# Side-chain replacements in an antibody Fv against a BON domain-containing protein

The target was a BON domain-containing protein from a Gemmataceae bacterium, possibly represented here by a single domain. Its site was mainly helical and mixed hydrophobic and polar side chains, with acidic residues in the adjoining loops.

Target sequence: MTLDTHECRIDPGCQEILDELEARVRNSLGGRLQDFRILRQDGCLILQGRATSYYVKQLAQHHVQACSELPVLANDIEVV

Starting Fv: VH: EVQLLESGGGLVQPGGSLRLSCAASGFTLSNFQMNWVRQAPGKGLEWVSSIRIFRGSTYYADSVKGRFTISRDNSKNTLYLQMNSLRAEDTAVYYCAGINYLLGMFVWGQGTTVTVSS VL: DIQMTQSPSSLSASVGDRVTITCRSSQRIQDFLNWYQQKPGKAPKLLIFVASGLQSGVPSRFRGSGSETDFTLTISGLQPEDSATYYCQQTFTKLLTFGGGTKVEIK

The predicted pose of the binder on its target:
């Protein structure tokens, strides 16, 4: 067994947690954030969607980082 | 009404133990990132520990790692800080604080005082 | 570890003045910075989150700005009730480090 570095580990419960987090962000931000997605890539998270303001984009990232054990690699939410 | 209420502080000898409690009302504690923050007399704020929302991963300042344990009991809506091997340097007011960015809620308790002295 | 350096450590200003407090991080932290106000004997109160977001109920004379390593809290039109100690806090890493604080006194 080797020690993992910068790994965002895949775990069946982890995906279920990310799906719940995605749903909570969508429900809380409503129409201010459209098509919100949390993608897993190489053990990290990528955020996607369309936000009505920079603050909405950043609130989503801050909450995801406050909840998730996986690091956010990129915030690709577009401000429209 | 949203409130956090700390308890369990007191006077304890070096090497002793205390358990702090922080009861949440008006919101569900498990939906918040919960923190302990302390302030020594006449000093600034020092982050001590946090517990995350879903999996409850815990993090500690180096000054307390291995001696303090943060935990929560969701059925009692209560956060805890188990403090072992206490030192004089741990003397402080201990605040609990909860953060939820989506709700725009940042809640602080009024603090409980821990004094570590012979 | 990310170190947060606040300056000045204290200042004295008159009612109506524009006051500027700075916070510098040892690493780039995007906009993961909160500002708190603490009055003697009281718990801290959040003023600014996400570097520039004004918390509900906080007067608009408080403004946060900056990103990455250099952040500023500005109070435009200082009021007597703004006498307090102000703290920044980085929230970028799991070790939610506070700055050393800035005490603001009214002349």
């Amino acid at each position: 067994m080797t020690l993992d570095t910068h790994e965002c580990r895949i775990d069946p419960g982890c995906q279920e947690i990310l799906d719940e987090l995605e749903a909570r962000v969508r429900n809380s931000l409503g129409g201010r954030l459209q098509d919100f997605r949390i993608l897993r890539q190489d053990g990290c998270l990528i955020l996607q969607g369309r936000a009505t303001s920079y603050y909405v984009k950043q609130l989503a990232q801050h909450h995801v980082q406050a909840c998730s054990e996986l690091p956010v690699l990129a915030n690709d939410i577009e401000v429209v | 009404e949203v409130q956090l209420l700390e308890s369990g502080g007191g006077l304890v000898q070096p090497g002793g133990s205390l358990r702090l409690s922080c009861a949440a009302s008006g919101f569900t504690l498990s939906n918040f990132q919960m923190n302990w923050v302390r302030q020594a007399p006449g000093k600034g704020l020092e982050w001590v520990s946090s517990i995350r929302i879903f999996r409850g991963s815990t993090y500690y300042a180096d000054s307390v790692k291995g001696r303090f344990t943060i935990s929560r009991d969701n059925s009692k809506n209560t956060l805890y800080l188990q403090m072992n091997s206490l030192r004089a340097e741990d003397t402080a007011v201990y605040y609990c604080a909860g953060i939820n960015y989506l709700l725009g809620m940042f809640v602080w308790g009024q603090g409980t005082t821990v004094t570590v002295s012979s | 570890d990310i170190q947060m350096t606040q300056s000045p450590s204290s200042l004295s200003a008159s009612v109506g003045d524009r006051v500027t407090i700075t916070c510098r991080s040892s690493q780039r932290i995007q906009d993961f910075l909160n500002w708190y106000q603490q009055k003697p004997g009281k718990a801290p109160k959040l003023l600014i989150f996400v570097a520039s977001g004004l918390q509900s109920g906080v007067p608009s004379r408080f403004r946060g700005s900056g990103s990455e390593t250099d952040f500023t809290l500005t109070i435009s039109g200082l009021q007597p009730e703004d006498s307090a100690t102000y703290y920044c806090q980085q929230t970028f890493t799991k070790l939610l480090t506070f700055g050393g604080g800035t005490k603001v006194e009214i002349k």

All structures and binding outcomes described here were computed rather than measured. Each mutant was made from, and compared with, the best design so far, termed the baseline. Binder residues are marked heavy or light and numbered sequentially along each chain; unmarked residues belong to the target.

## 1. Heavy p.Ser57Asp and p.Asn100His, light p.Gly53Asp

Given these three replacements, the mutant was expected to fall far short of the starting baseline in binding. Originally, heavy Ser57 hydrogen-bonded to Glu69, while heavy Asn100 and light Gly53 grazed His63 and Tyr55, respectively. The mutant could not be placed reliably on the target. Repulsion between heavy Asp57 and Glu69 was plausible, but no single cause was isolated.

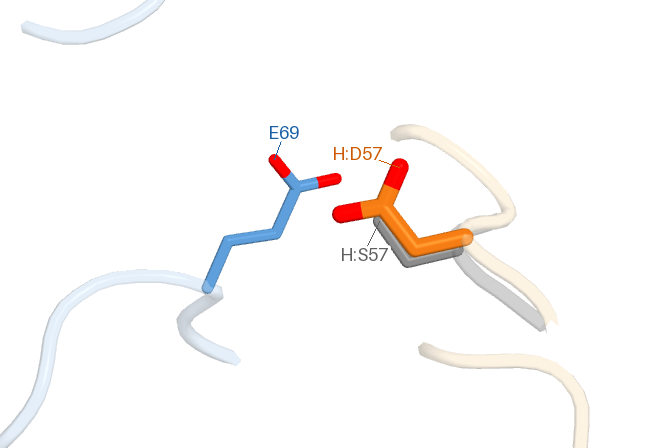
Heavy p.Ser57Asp beside Glu69, overlaid on the earlier pose, with the old side chain gray, the new one orange and the target residue blue. Here and below, any dashes link polar atoms that lie close in one sampled model; some don't hold up in repeat predictions, and the text doesn't count them.

## 2. Light p.Gly53Ala

Following light p.Gly53Ala, the target was predicted to be bound better than by the baseline. Alanine packed against Tyr55, which glycine had only brushed, suggesting that a methyl group suited the aromatic surface. Elsewhere, heavy Arg52 gained packing with Ala66, while light-chain contacts with Leu59 and Gln58 were lost. The replacement was retained.

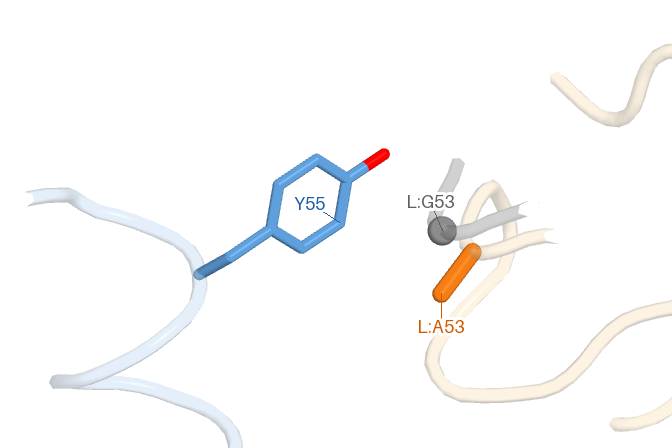
Light p.Gly53Ala beside Tyr55.

## 3. Heavy p.Arg52Trp, p.Ser57His and p.Tyr101Met

The computed binding outcome for this combination was a loss, and the baseline stood. Heavy Trp52 lay against Cys67 and Ser68 without arginine's hydrogen bonds to the Gln65 and Ala66 backbone. Heavy His57 preserved the bond to Glu69. Heavy Met101 kept His62 but exchanged His63 and Ala66 for Leu59. Losing either the backbone bonds or the tyrosine ring could have mattered.

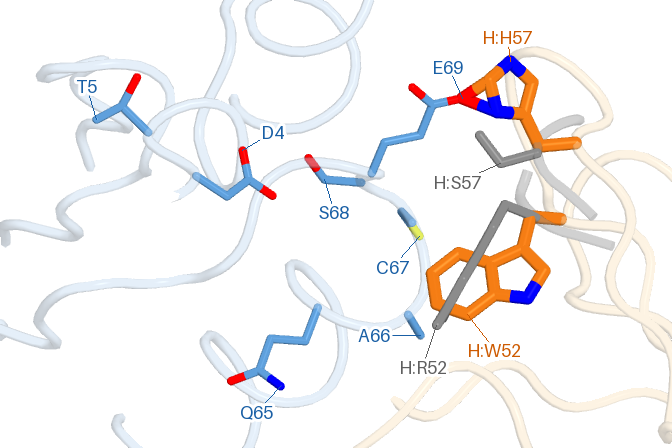
Heavy p.Arg52Trp and p.Ser57His near target residues Gln65 to Glu69.

## 4. Heavy p.Gln33Leu, p.Arg52Lys and p.Phe54Leu

This mutant behaved as an improved binder in the predictions and became the baseline. Heavy Leu33 packed against Ala66, where glutamine had bonded to the backbone. Heavy Lys52 bonded to the backbone of Gln65 and Ser68, rather than Gln65 and Ala66. Heavy Leu54 kept phenylalanine's contacts with Ile17, Glu20, Leu21 and Arg24, but not Cys67.

Heavy Ile53 also gained a backbone hydrogen bond with Ala66, and heavy Arg55 a salt bridge with Glu69. CDR-H2 may thus have seated better, although the credit could not be divided among the replacements.

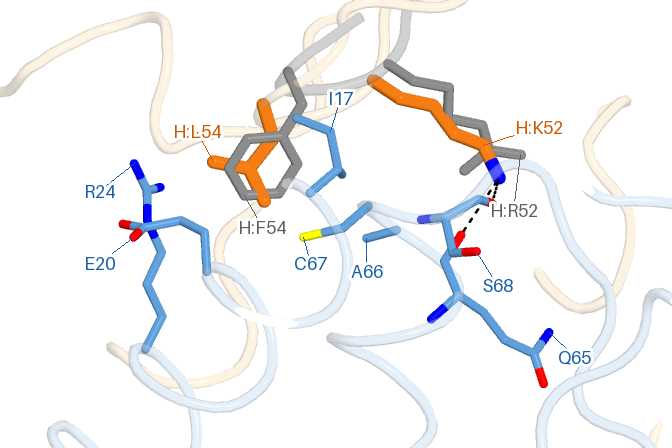
Heavy p.Phe54Leu and p.Arg52Lys with target residues including Ile17, Arg24, Gln65 and Ser68.

## 5. Heavy p.Leu54Arg, light p.Gln30Asp and p.Phe49Leu

This mutant was predicted to bind far less tightly than the baseline and was discarded. Beforehand, heavy Leu54 had occupied the patch around Leu21, light Gln30 had bonded to Gln61, and light Phe49 had rested against Tyr55. No dependable pose emerged, so the contacts could not explain the loss.

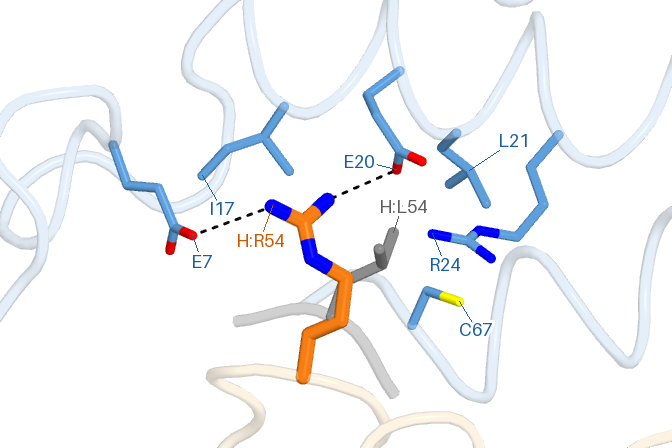
Heavy p.Leu54Arg with Glu7, Ile17, Glu20, Leu21, Arg24 and Cys67.

## 6. Heavy p.Asn100Gln

Given heavy p.Asn100Gln, the mutant was expected to surpass the baseline in binding. Asparagine had scarcely reached His63 from CDR-H3, whereas glutamine hydrogen-bonded to it. The extra methylene probably brought the amide within range. Although heavy Leu54 lost contact with Ile17 and Glu20, the replacement was carried forward.

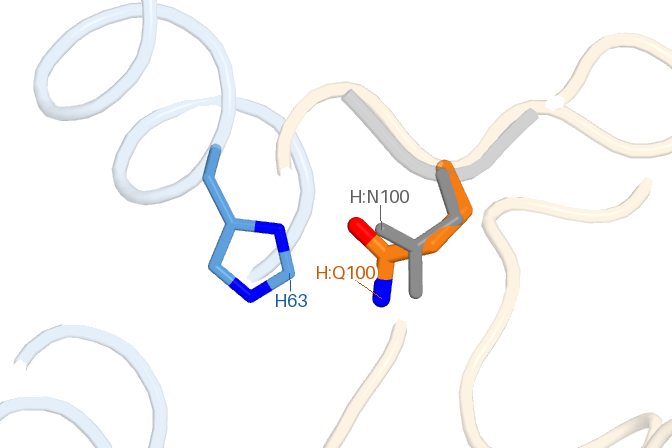
Heavy p.Asn100Gln beside His63.

## 7. Heavy p.Tyr59Arg

Following heavy p.Tyr59Arg, the target was predicted to be bound far worse, so the baseline was kept. Arginine formed a salt bridge with Glu69, which tyrosine had only skimmed, but heavy Arg55 lost its own bridge to Glu69 and its packing with Pro12. The two arginines may have competed for one carboxylate.

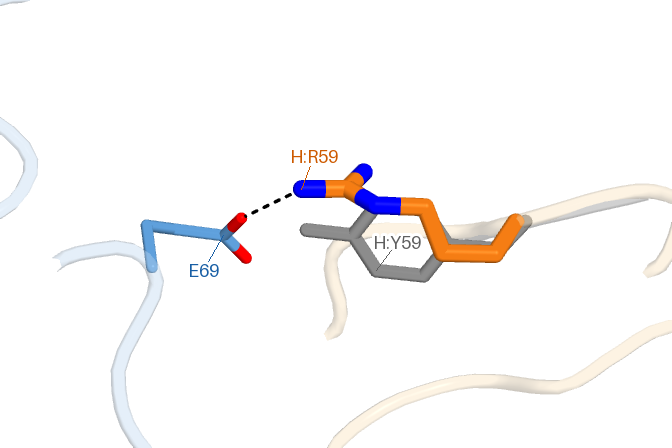
Heavy p.Tyr59Arg beside Glu69.

## 8. Light p.Gln55His

The computed binding outcome for light p.Gln55His was neither gain nor loss, and it was not adopted. Neither side chain touched the target consistently, which probably accounted for the tolerance. A new bond from light Lys94 to the Glu69 backbone brought no evident benefit.

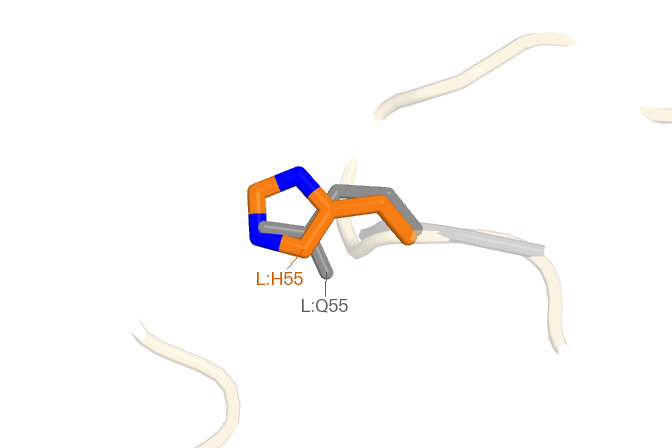
Light p.Gln55His, with no target residue near enough to draw.

## 9. Heavy p.Ile53Arg

Heavy p.Ile53Arg was modelled as a severely compromised binder and was rejected. Isoleucine had packed against Cys67 and shared a backbone hydrogen bond with Ala66. The mutant had no reliable placement, perhaps because a long, charged side chain could not fit where the backbones approached so closely.

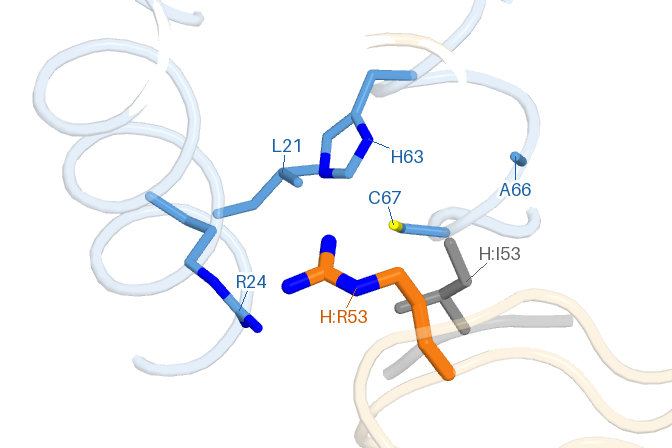
Heavy p.Ile53Arg with Leu21, Arg24, His63, Ala66 and Cys67.

## 10. Heavy p.Gly104Glu

The heavy p.Gly104Glu mutant was predicted to bind more tightly and became the baseline. Glycine had made no lasting contact, whereas glutamate hydrogen-bonded to Tyr55, and heavy Lys52 regained Cys67. The carboxylate, a good acceptor for a tyrosine hydroxyl, probably gave CDR-H3 another anchor.

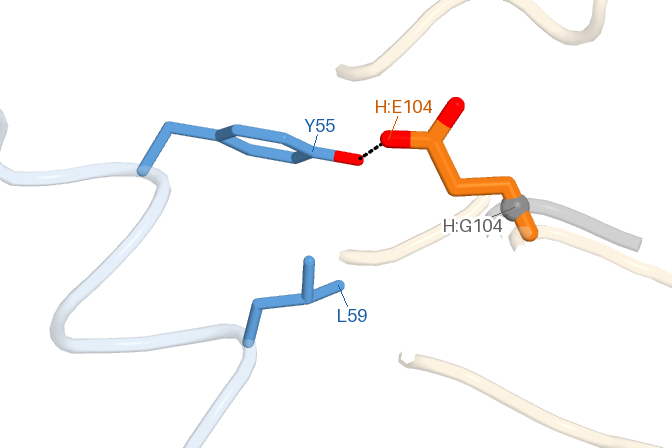
Heavy p.Gly104Glu with Tyr55 and Leu59.

## 11. Heavy p.Leu54Tyr

Given heavy p.Leu54Tyr, binding was expected to fall short of the baseline. Leucine by then contacted Leu21, Arg24 and Cys67; tyrosine added Ile17 and Glu20 but gave up Arg24. Heavy Lys52 and heavy Ile53 also lost packing, suggesting that the ring displaced its neighbours. Leucine was kept.

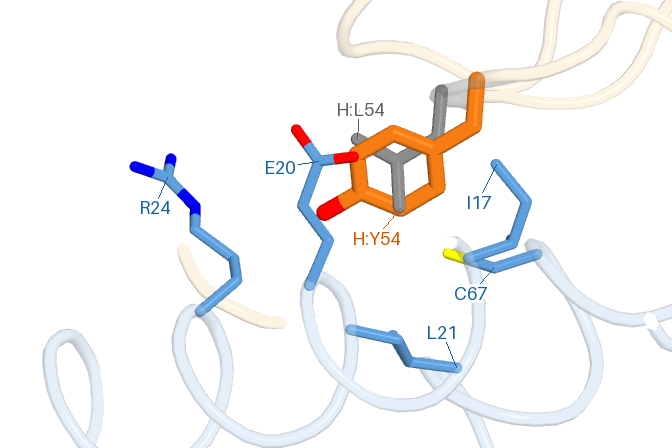
Heavy p.Leu54Tyr with Ile17, Glu20, Leu21, Arg24 and Cys67.

## 12. Heavy p.Tyr101Leu

Following heavy p.Tyr101Leu, the target was predicted to be bound less well, and the baseline remained. Tyrosine had spanned His62, His63 and Ala66, but leucine reached only His62. Heavy Leu33 and heavy Ile53 also lost packing with Ala66. New polar contacts with Asp11 and His62 apparently did not compensate for the broad aromatic ring.

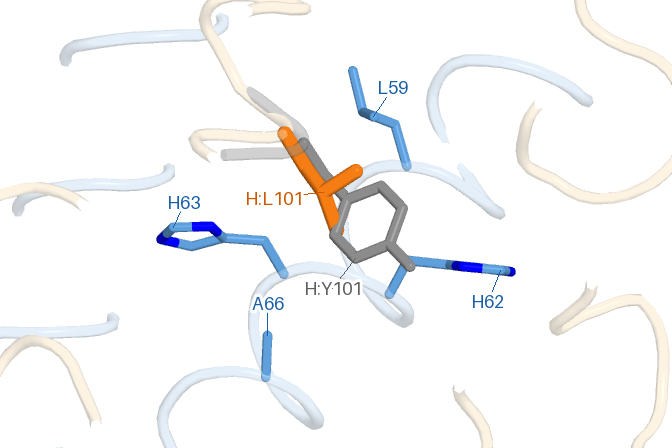
Heavy p.Tyr101Leu with Leu59, His62, His63 and Ala66.

## 13. Heavy p.Leu54Val

The computed binding outcome for heavy p.Leu54Val was a loss, and it was set aside. Valine maintained none of leucine's contacts with Leu21, Arg24 and Cys67. Although also hydrophobic, it was probably too short to reach them.

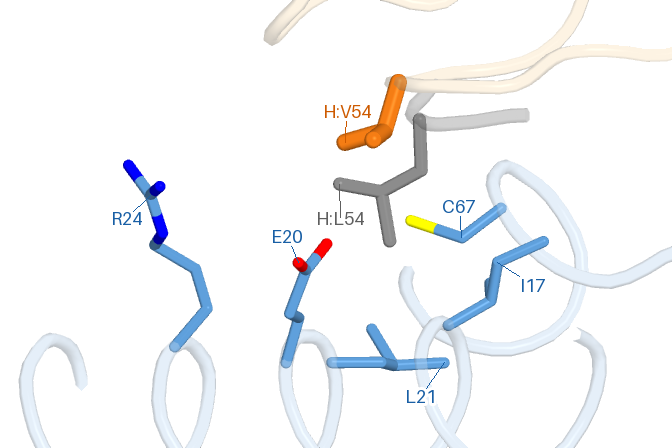
Heavy p.Leu54Val with Ile17, Glu20, Leu21, Arg24 and Cys67.

## 14. Light p.Val50Tyr

Light p.Val50Tyr behaved as a much poorer binder in the predictions and was dropped. Valine had touched only His62, while tyrosine also reached Tyr55, Gln58 and Leu59, bonding to the Leu59 backbone. However, light Gln30 lost Gln61 and light Phe32 lost Gln65. The added bulk may have pushed CDR-L1 away from the helix.

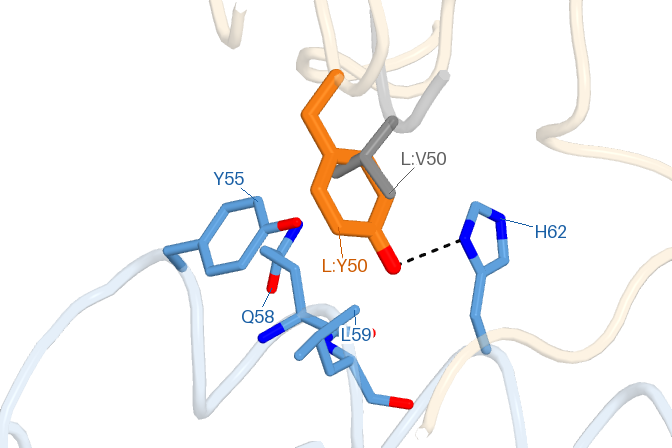
Light p.Val50Tyr with Tyr55, Gln58, Leu59 and His62.

## 15. Heavy p.Leu54Arg

With heavy p.Leu54Arg alone, the Fv was predicted to bind less tightly than the baseline, which was kept. Arginine left leucine's partners to pack against Ile17 and form a salt bridge with Glu20, while heavy Arg55 lost its bridge to Glu69. The new ion pair seemingly did not repay these losses.

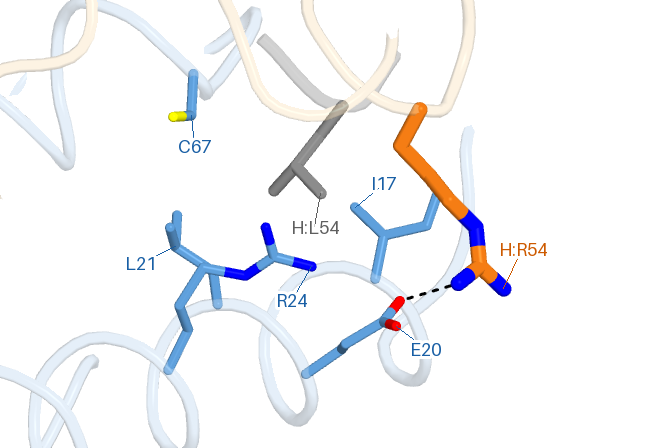
Heavy p.Leu54Arg with Ile17, Glu20, Leu21, Arg24 and Cys67.

## 16. Heavy p.Leu54Trp and p.Tyr101Met, light p.Phe32Leu

Given these replacements, the mutant was expected to fall far below the baseline in binding and was not retained. Heavy Trp54 added Leu3, Ile17 and Glu20 but lost Cys67. Heavy Met101 again traded His63 and Ala66 for Leu59. Light Leu32 made only glancing contacts, whereas phenylalanine had covered Gln61, His62 and Gln65. Removing two rings from the same target helix was a possible cause, though the effects were not separable.

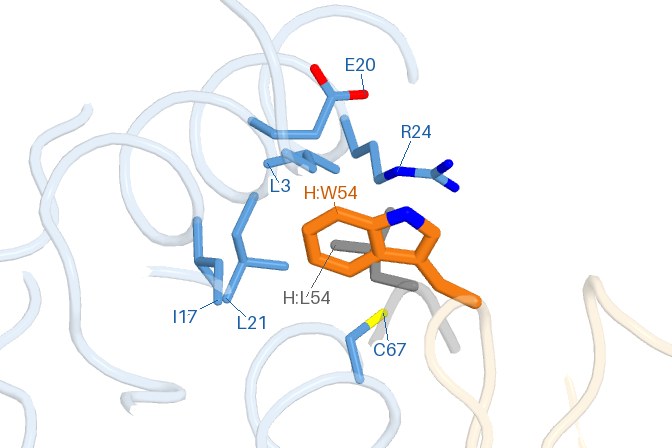
Heavy p.Leu54Trp with Leu3, Ile17, Glu20, Leu21, Arg24 and Cys67.

## The resulting design and the target's preferences

Mutant 10 was the best design overall, with far better predicted binding than the start. It carried light p.Gly53Ala together with heavy p.Gln33Leu, p.Arg52Lys, p.Phe54Leu, p.Asn100Gln and p.Gly104Glu.

Final Fv: VH: EVQLLESGGGLVQPGGSLRLSCAASGFTLSNFLMNWVRQAPGKGLEWVSSIKILRGSTYYADSVKGRFTISRDNSKNTLYLQMNSLRAEDTAVYYCAGIQYLLEMFVWGQGTTVTVSS VL: DIQMTQSPSSLSASVGDRVTITCRSSQRIQDFLNWYQQKPGKAPKLLIFVASALQSGVPSRFRGSGSETDFTLTISGLQPEDSATYYCQQTFTKLLTFGGGTKVEIK

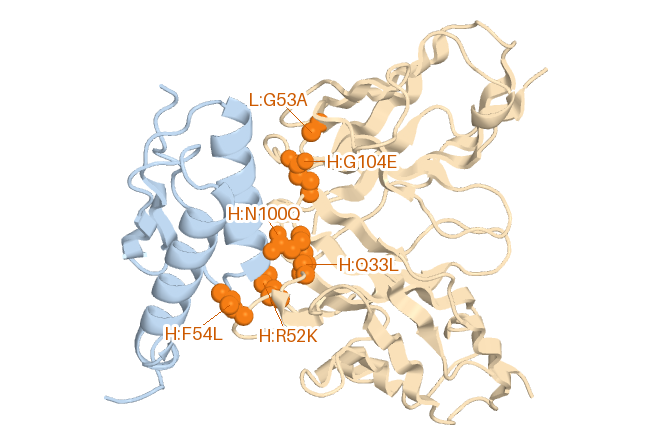
The final complex, with the target pale blue, the binder pale orange and the replaced side chains as orange spheres.

The predictions favored a closely fitted CDR-H2, with heavy Lys52 bonding to the target backbone, hydrophobic heavy Ile53 against Ala66 and Cys67, and heavy Arg55 and Ser57 engaging Glu69. At heavy position 54, a medium-sized aliphatic leucine was preferred to valine, tyrosine or arginine. Along the helix bearing His62, they favored aromatic heavy Tyr101, compact light Val50 and, less certainly, aromatic light Phe32.

Predicted gains from single replacements came where contact had been marginal or absent: a methyl group at light 53 and a carboxylate at heavy 104 for Tyr55, and a longer amide at heavy 100 near His63, although its hydrogen bond did not persist in the final model. The predictions disfavored arginine at heavy 53, a second arginine beside Glu69, and bulky side chains that gained contacts at their neighbours' expense.